The target is the bacterial ATP-dependent Clp protease adapter protein ClpS, and the starting design is an 89-residue helical minibinder. All structures and binding effects here are computed estimates that would need experiments to confirm them.

Target sequence: MTTPVATEQTQVEPTGAELGAEDRPWQTVVWNDPVNLMSYVTYVFQKLFGYSRDHATKLMLDVHHKGRAIVSSGSKEKVEADVTRLHAAGLWATMEQP

Starting design: SLSEEERKEEREEFMKFKRHMERMLERRIREAKRRGGGEGEEEIERLKEYLRRVKGFEREAKRAIRRDDDEELKRINDEFMELADEIFQ

Predicted starting complex, target first:
């Protein structure tokens, strides 16, 4: 039994992200945690995601001032890996699907 | 120019960063111990070595701060950041 995604459901071969109503990208969310140093959080975003200092700083400030920020998005597997790496770095992170 | 207050704030920030790295590594060591198994032993030893090196940089930085040696402190902090990069590879 093949899945619908592998053939006729897509009409063409799917790209790297198989999108439909149920396949909306997952999002990695980092929550404010007062024990984490702002400069450390900025560094982690740069190192883990390859962001510029300015972009990572903006994300860190969103976490600090707005309580949360979306720091990456993509397939379930990619976001699961991102959350795992963030947890290993000591950050409070979750995943969600909009 | 950087004021004396700004230099003090920068020094404190780097010291806090080093201590934060220590706490993160200690947590990872505890988690690796809870998982158990043979695969965890090599990870635990690697994490312990990183922790020793971070603590070494903290001690060196404290000495440089006591001597008010900004050039040595910059060298120490640059090398510490290279270690941080290695840890997050």
């Amino acid at each position: 039994m093949t899945t619908p995604v592998a053939t006729e459901q897509t009409q063409v071969e799917p790209t790297g992200a198989e999108l439909g109503a149920e396949d909306r990208p997952w999002q990695t969310v980092v929550w404010n945690d007062p024990v984490n140093l702002m400069s450390y959080v900025t560094y982690v975003f740069q190192k883990l995601f390859g962001y510029s200092r300015d972009h990572a700083t903006k994300l860190m400030l969103d976490v600090h001032h707005k309580g949360r920020a979306i720091v990456s998005s993509g397939s379930k597997e990619k976001v699961e890996a991102d959350v795992t790496r963030l947890h290993a770095a000591g950050l409070w992170a979750t995943m969600e699907q909009p | 120019s950087l004021s004396e207050e700004e230099r003090k704030e920068e020094r404190e920030e780097f010291m806090k960063f080093k201590r934060h790295m220590e706490r993160m590594l200690e947590r990872r060591i505890r988690e690796a111990k809870r998982r158990g198994g043979g695969e965890g032993e090599e990870e635990i030893e690697r994490l312990k070595e990183y922790l020793r090196r971070v603590k070494g940089f903290e001690r060196e930085a404290k000495r440089a701060i006591r001597r008010d040696d900004d050039e040595e402190l910059k060298r120490i902090n640059d090398e510490f950041m290279e270690l941080a990069d290695e840890i997050f590879q």

The binder meets ClpS with its first and third helices. On the first, Glu13, Lys16, Phe17, His20 and Met21 cover the target's Asn36 to Tyr43 stretch, while Met24 and Arg28 reach the target's Ala89 and Ala88. On the third, Met81, Ala84 and Asp85 gather around the target's Tyr43, with Phe88 in the loop just beyond. Each round mutates the reference, meaning the best binder so far.

## Round 1

Ala84Phe and Phe88Lys are tried together. Ala84 packs against the target's Tyr43 and hydrogen-bonds to it through its backbone, while Phe88 touches the target's Tyr40, Tyr43, Val44, Lys47 and Ala89.

Basically, the pair pushes predicted binding sharply downward, leaving no reliable pose. Crowding at 84 or a charge on a largely nonpolar patch could be responsible.

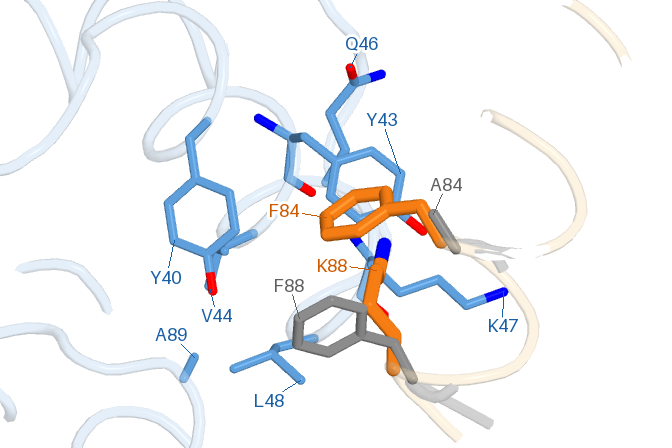
Ala84Phe and Phe88Lys overlaid on the reference pose near the target's Tyr40, Tyr43 and Lys47, with old side chains gray, new ones orange and target residues blue. Throughout, dashed lines are the polar contacts of just the one model drawn; the text counts only contacts that most of the models share.

## Round 2

Lys16Glu and Phe17Leu alter neighbors on the first helix. Lys16 rests on the target's Leu37, and Phe17 on its Ser39, Tyr40 and Tyr43.

Carrying both, the binder is predicted to attach far less firmly, with no dependable placement. Leucine may cover the tyrosines poorly, though the charge reversal could also contribute.

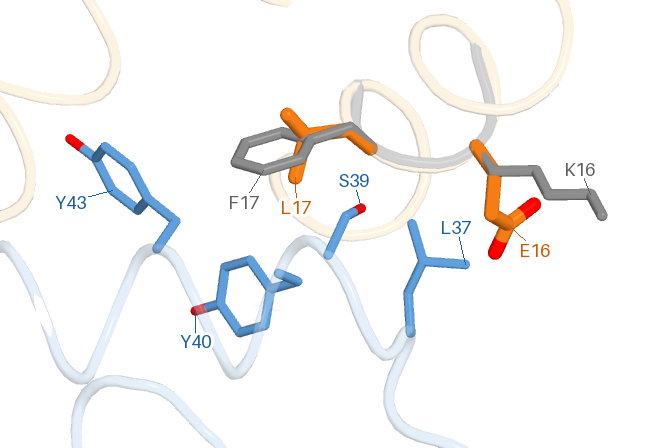
Lys16Glu and Phe17Leu on the reference pose, with the target's Leu37, Ser39, Tyr40 and Tyr43.

## Round 3

Asp85Gly removes a side chain from the third helix. Asp85 hydrogen-bonds to the target's Tyr43 through both side chain and backbone, and lies against its Lys47.

Predicted binding after this mutation deteriorates greatly, and the complex becomes uncertain. The likely cost is a carboxylate suited to both the tyrosine hydroxyl and the nearby positive charge.

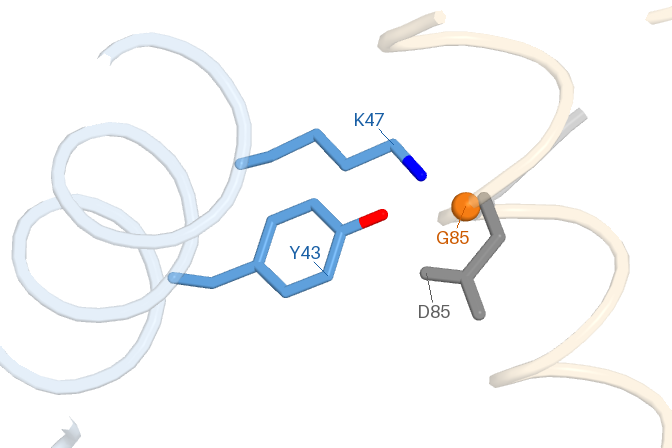
Asp85Gly on the reference pose, beside the target's Tyr43 and Lys47.

## Round 4

Phe17Glu and Met81Phe change residues that both touch the target's Tyr43, with Phe17 also covering its Ser39 and Tyr40.

Modelled binding, given these mutations, drops steeply, and no convincing arrangement emerges. A carboxylate probably suits the aromatic surface badly, but the bulkier residue at 81 may share the blame.

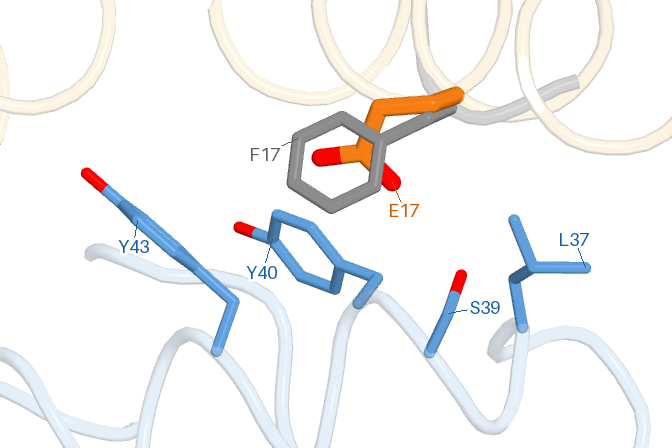
Phe17Glu on the reference pose, facing the target's Ser39, Tyr40 and Tyr43.

## Round 5

Phe17Ser accompanies His20Glu. Both original residues pack against the target's Tyr40, and His20 also hydrogen-bonds to its Asn36.

Basically, this combination pushes computed binding far downward, without a trustworthy pose. Removing both rings plausibly leaves Tyr40 poorly covered.

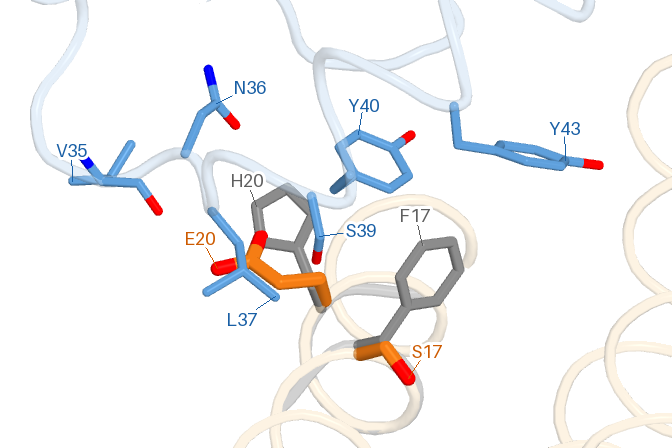
Phe17Ser and His20Glu on the reference pose, near the target's Asn36, Tyr40 and Tyr43.

## Round 6

Glu13Leu is paired with Phe17Leu. Glu13 hydrogen-bonds to the target's Ser39, which Phe17 touches along with the target's tyrosines.

With these leucines, the binder is expected to hold much less firmly, and its position is unresolved. Either the lost hydrogen bond or the lost ring could account for it.

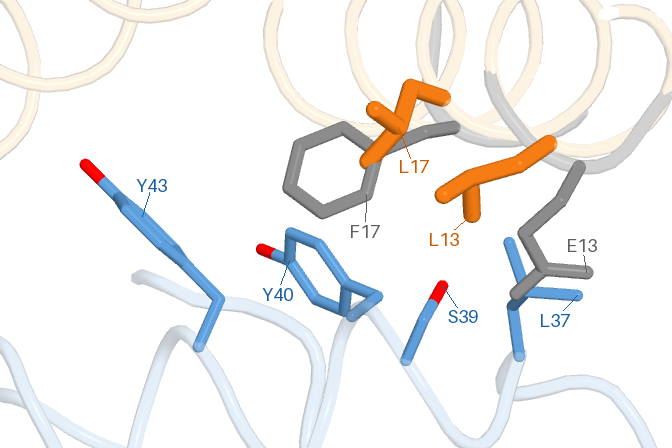
Glu13Leu and Phe17Leu on the reference pose, by the target's Ser39, Tyr40 and Tyr43.

## Round 7

Arg28Glu reverses the charge of a first-helix residue that leans on the target's Ala88.

Predicted binding after the swap deteriorates severely, with no credible docking. That modest contact does not readily explain so large an effect.

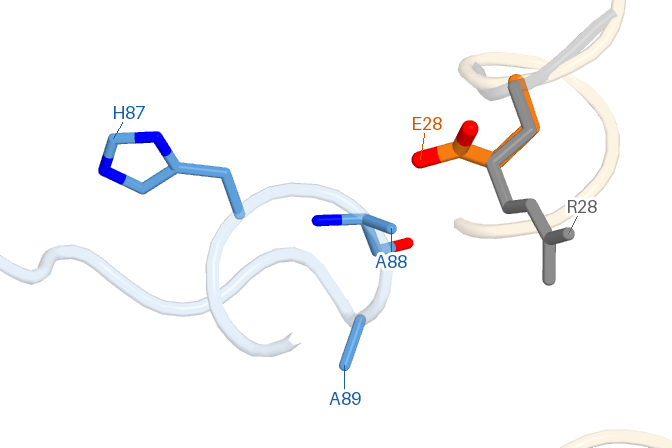
Arg28Glu on the reference pose, near the target's His87, Ala88 and Ala89.

## Round 8

Glu13Leu now comes alone, replacing the hydrogen-bond partner of the target's Ser39.

Computed binding, given this mutation, drops heavily, and the pose is again unreliable. Leucine cannot accept a bond from the serine hydroxyl, which suggests that this polar contact matters. It also means round 6 cannot be pinned on Phe17Leu.

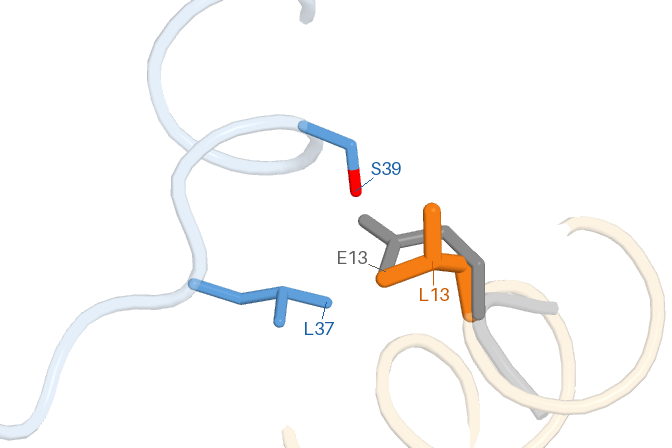
Glu13Leu on the reference pose, beside the target's Leu37 and Ser39.

## Round 9

Met24Ser and Arg27Pro fall on the first helix. Met24 packs against the target's Ala89, while Arg27 only grazes its Gly90.

Basically, the two push expected binding strongly downward, and no clear complex forms in the model. Proline may disrupt the helix, and serine offers little nonpolar surface.

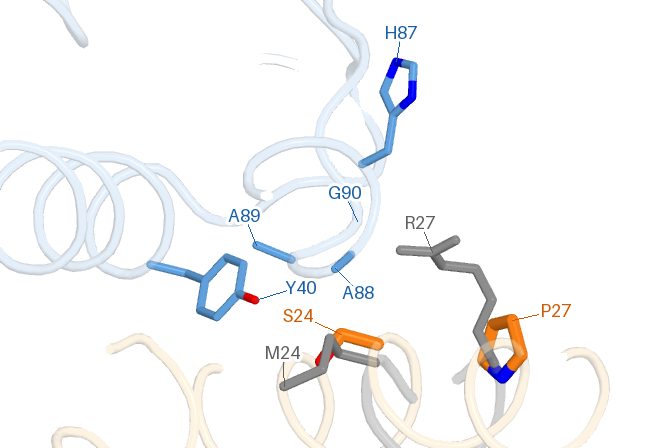
Met24Ser and Arg27Pro on the reference pose, near the target's Ala89 and Gly90.

## Round 10

Ala84Arg puts a long, charged side chain where alanine sits against the target's Tyr43.

Carrying it, the binder is predicted to attach far more weakly, with no settled position. The close approach to Tyr43 probably leaves little spare room.

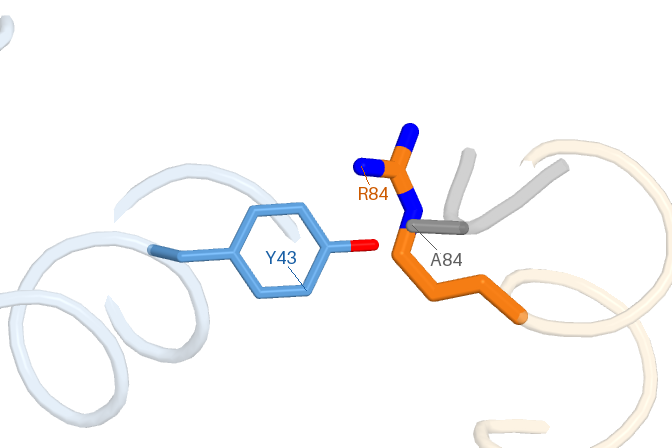
Ala84Arg beside the target's Tyr43.

## Round 11

His20Met is combined with Ile87Leu. His20 hydrogen-bonds to the target's Asn36 and packs on its Tyr40, whereas the binder's Ile87 makes no lasting target contact.

Modelled binding after these mutations deteriorates sharply, leaving the placement in doubt. Losing the bond to Asn36 is the likelier cause, although it is not tested alone.

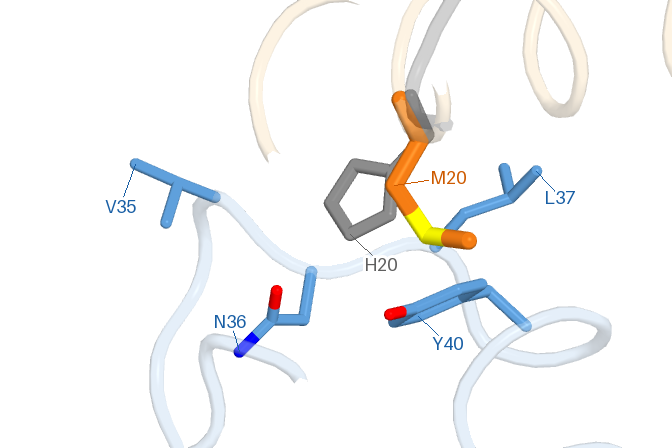
His20Met on the reference pose, with the target's Val35, Asn36, Leu37 and Tyr40.

## Round 12

Phe88Val shrinks the binder's loop residue that spans the target's Tyr40, Tyr43, Val44, Lys47 and Ala89.

Predicted binding, given this mutation, rises greatly, and the variant becomes the reference. Val88 packs against the target's Tyr43 and Leu48. A compact nonpolar group may seat more comfortably here than the ring, even though it touches less of the target.

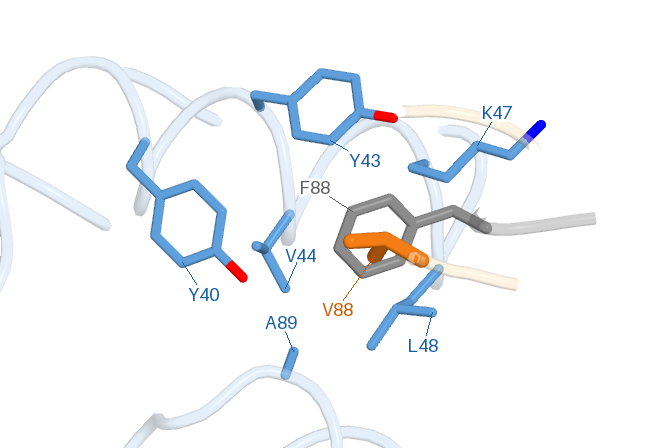
Phe88Val among the target's Tyr40, Tyr43, Val44, Lys47 and Leu48.

## Round 13

Phe17Leu returns with Asp85Glu. In the new reference, Phe17 lies on the target's Tyr40 and Tyr43, and Asp85 still bonds to Tyr43 and touches the target's Lys47.

Basically, these changes push modelled binding far downward, with no believable pose. Both preserve broad chemical character, so shape or reach probably matters at one position at least.

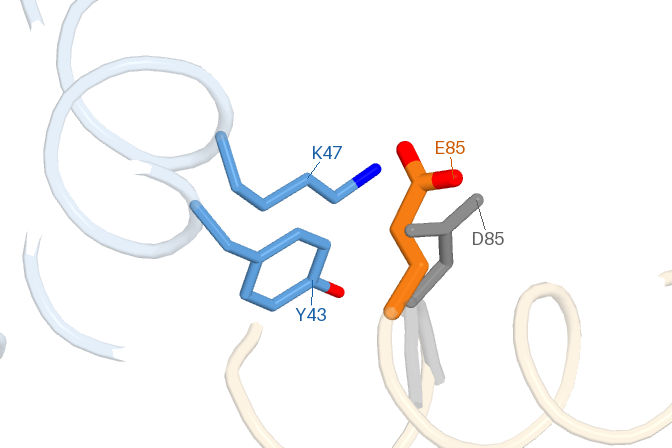
Asp85Glu on the reference pose, next to the target's Tyr43 and Lys47.

## Round 14

Arg27Lys replaces an arginine that now packs against the target's Gly90 and hydrogen-bonds to its backbone.

Carrying lysine, the binder is expected to attach about as firmly, and the reference is unchanged. Lys27 makes no persistent target contact, so the bond to Gly90 appears dispensable.

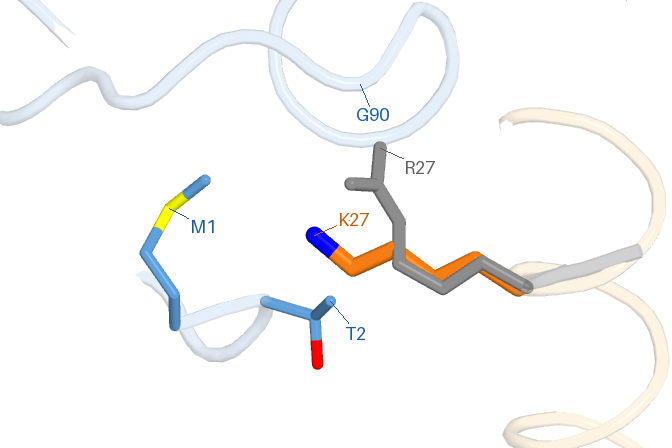
Arg27Lys with the target's Met1, Thr2 and Gly90.

## Round 15

His20Gln comes with Glu82Arg. His20 bonds to the target's Asn36 and rests on its Tyr40, while Glu82, on the third helix, has no steady target contact.

Predicted binding after this pair improves, and both mutations join the reference. Gln20 keeps the Asn36 bond and Tyr40 packing and adds a hydrogen bond to the target's Leu37 backbone, while Arg82 still has no steady partner. Elsewhere, the binder's Arg23 bonds to the target's Val35 backbone, Val88 reaches the target's Lys47, and Glu13 loses its packing on the target's Ser39. Glutamine's flexible amide plausibly suits this polar loop, but neither mutation can be credited alone.

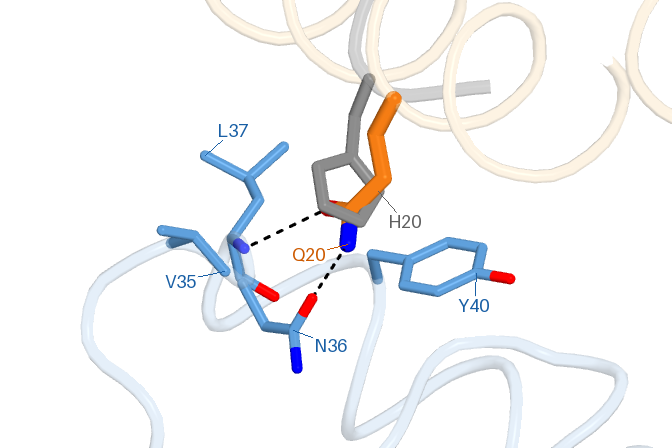
His20Gln beside the target's Val35, Asn36, Leu37 and Tyr40.

## Round 16

Asp85Met puts a nonpolar chain in place of the carboxylate that bonds to the target's Tyr43 beside its Lys47.

Computed binding, given methionine, drops steeply, with no secure pose. Since glycine also fares badly, the aspartate's polar interactions seem to be what is missed.

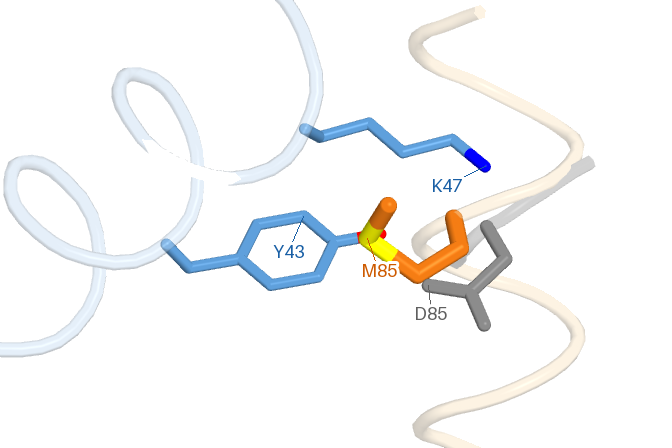
Asp85Met on the reference pose, facing the target's Tyr43 and Lys47.

## Round 17

Ala84Met lengthens the small residue lying against the target's Tyr43.

Basically, this pushes predicted binding downward, and the reference stands. Met84 retains the packing and backbone bond to Tyr43 and reaches the target's Tyr40, while the binder's Phe17 regains contact with the target's Ser39. The added contacts do not explain the decline; a flexible methionine may fit only with some strain.

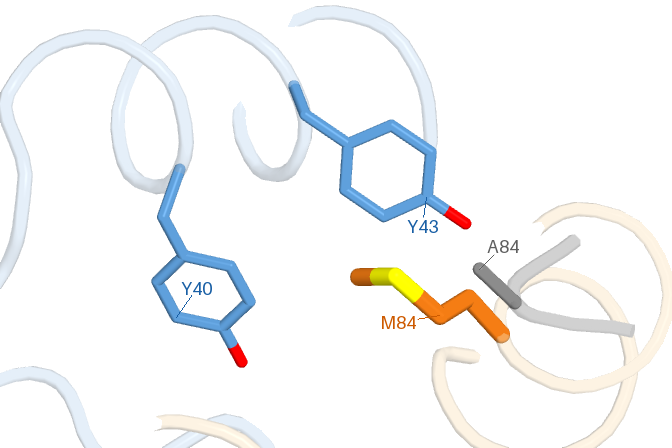
Ala84Met with the target's Tyr40 and Tyr43.

## Round 18

Ala84Leu and Asp85Glu enlarge adjacent residues that both hydrogen-bond to the target's Tyr43, with Asp85 also touching its Lys47.

With both, the binder is predicted to attach much less firmly, and its orientation is uncertain. Crowding at 84 would fit the earlier rounds, though the longer acid could also misplace its carboxylate.

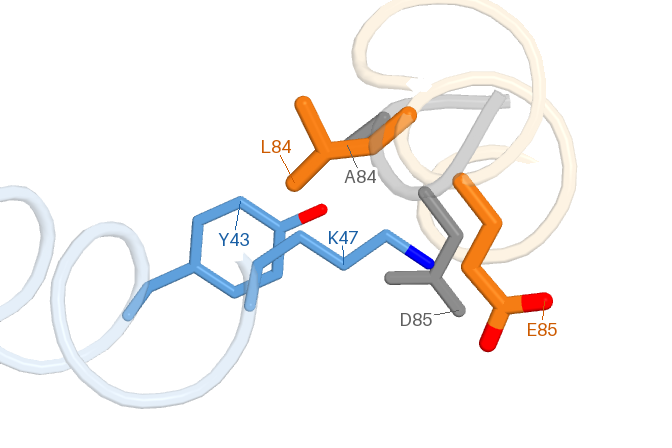
Ala84Leu and Asp85Glu on the reference pose, near the target's Tyr43 and Lys47.

## Round 19

Phe17Tyr is tried with Arg27Asn. Phe17 packs on the target's Tyr40 and Tyr43, and Arg27 in this reference hydrogen-bonds to the target's His87 backbone.

Expected binding after these mutations deteriorates greatly, with no well-defined complex. The added hydroxyl may be hard to accommodate, or asparagine may weaken the helix.

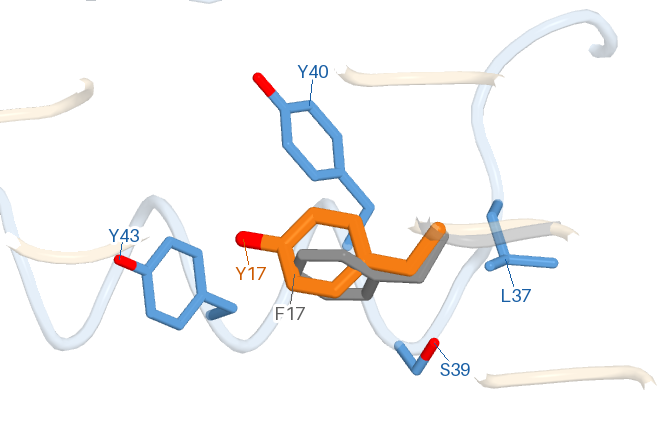
Phe17Tyr on the reference pose, with the target's Leu37, Ser39, Tyr40 and Tyr43.

## The resulting design

The best design comes from round 15 and carries His20Gln, Glu82Arg and Phe88Val. Its predicted binding is far better than the start's, and its interface is modelled with confidence.

Final design: SLSEEERKEEREEFMKFKRQMERMLERRIREAKRRGGGEGEEEIERLKEYLRRVKGFEREAKRAIRRDDDEELKRINDEFMRLADEIVQ

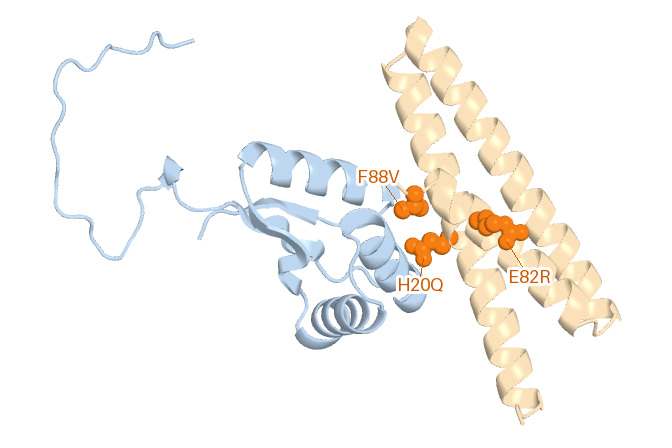
The whole final complex, with the target pale blue, the binder pale orange and side chains that differ from the start as orange spheres.

The predictions favor a binder built around the target's Tyr40 and Tyr43. On the third helix, that means a small alanine at 84 and an aspartate at 85 to bond with Tyr43 beside the target's Lys47. Just beyond, a compact valine at 88 suits the target's Tyr43, Lys47 and Leu48. Phe17, Met21 and Met81 complete the binder's cover of the tyrosines. Phe17 is worth keeping, although every unfavorable replacement of it comes with a second mutation.

Toward the target's Val35 to Ser39, the predictions favor hydrogen-bonding side chains: Glu13 for Ser39, and Gln20, so far seen only alongside Arg82, for Asn36 and the Leu37 backbone. At the other edge, the binder's Met24 and Arg28 rest on the target's Ala89 and Ala88, and position 27 tolerates lysine as well as arginine. The changes they most clearly discourage are added bulk at 84, loss of the carboxylate at 85, a nonpolar leucine at 13 and charge reversal at 28.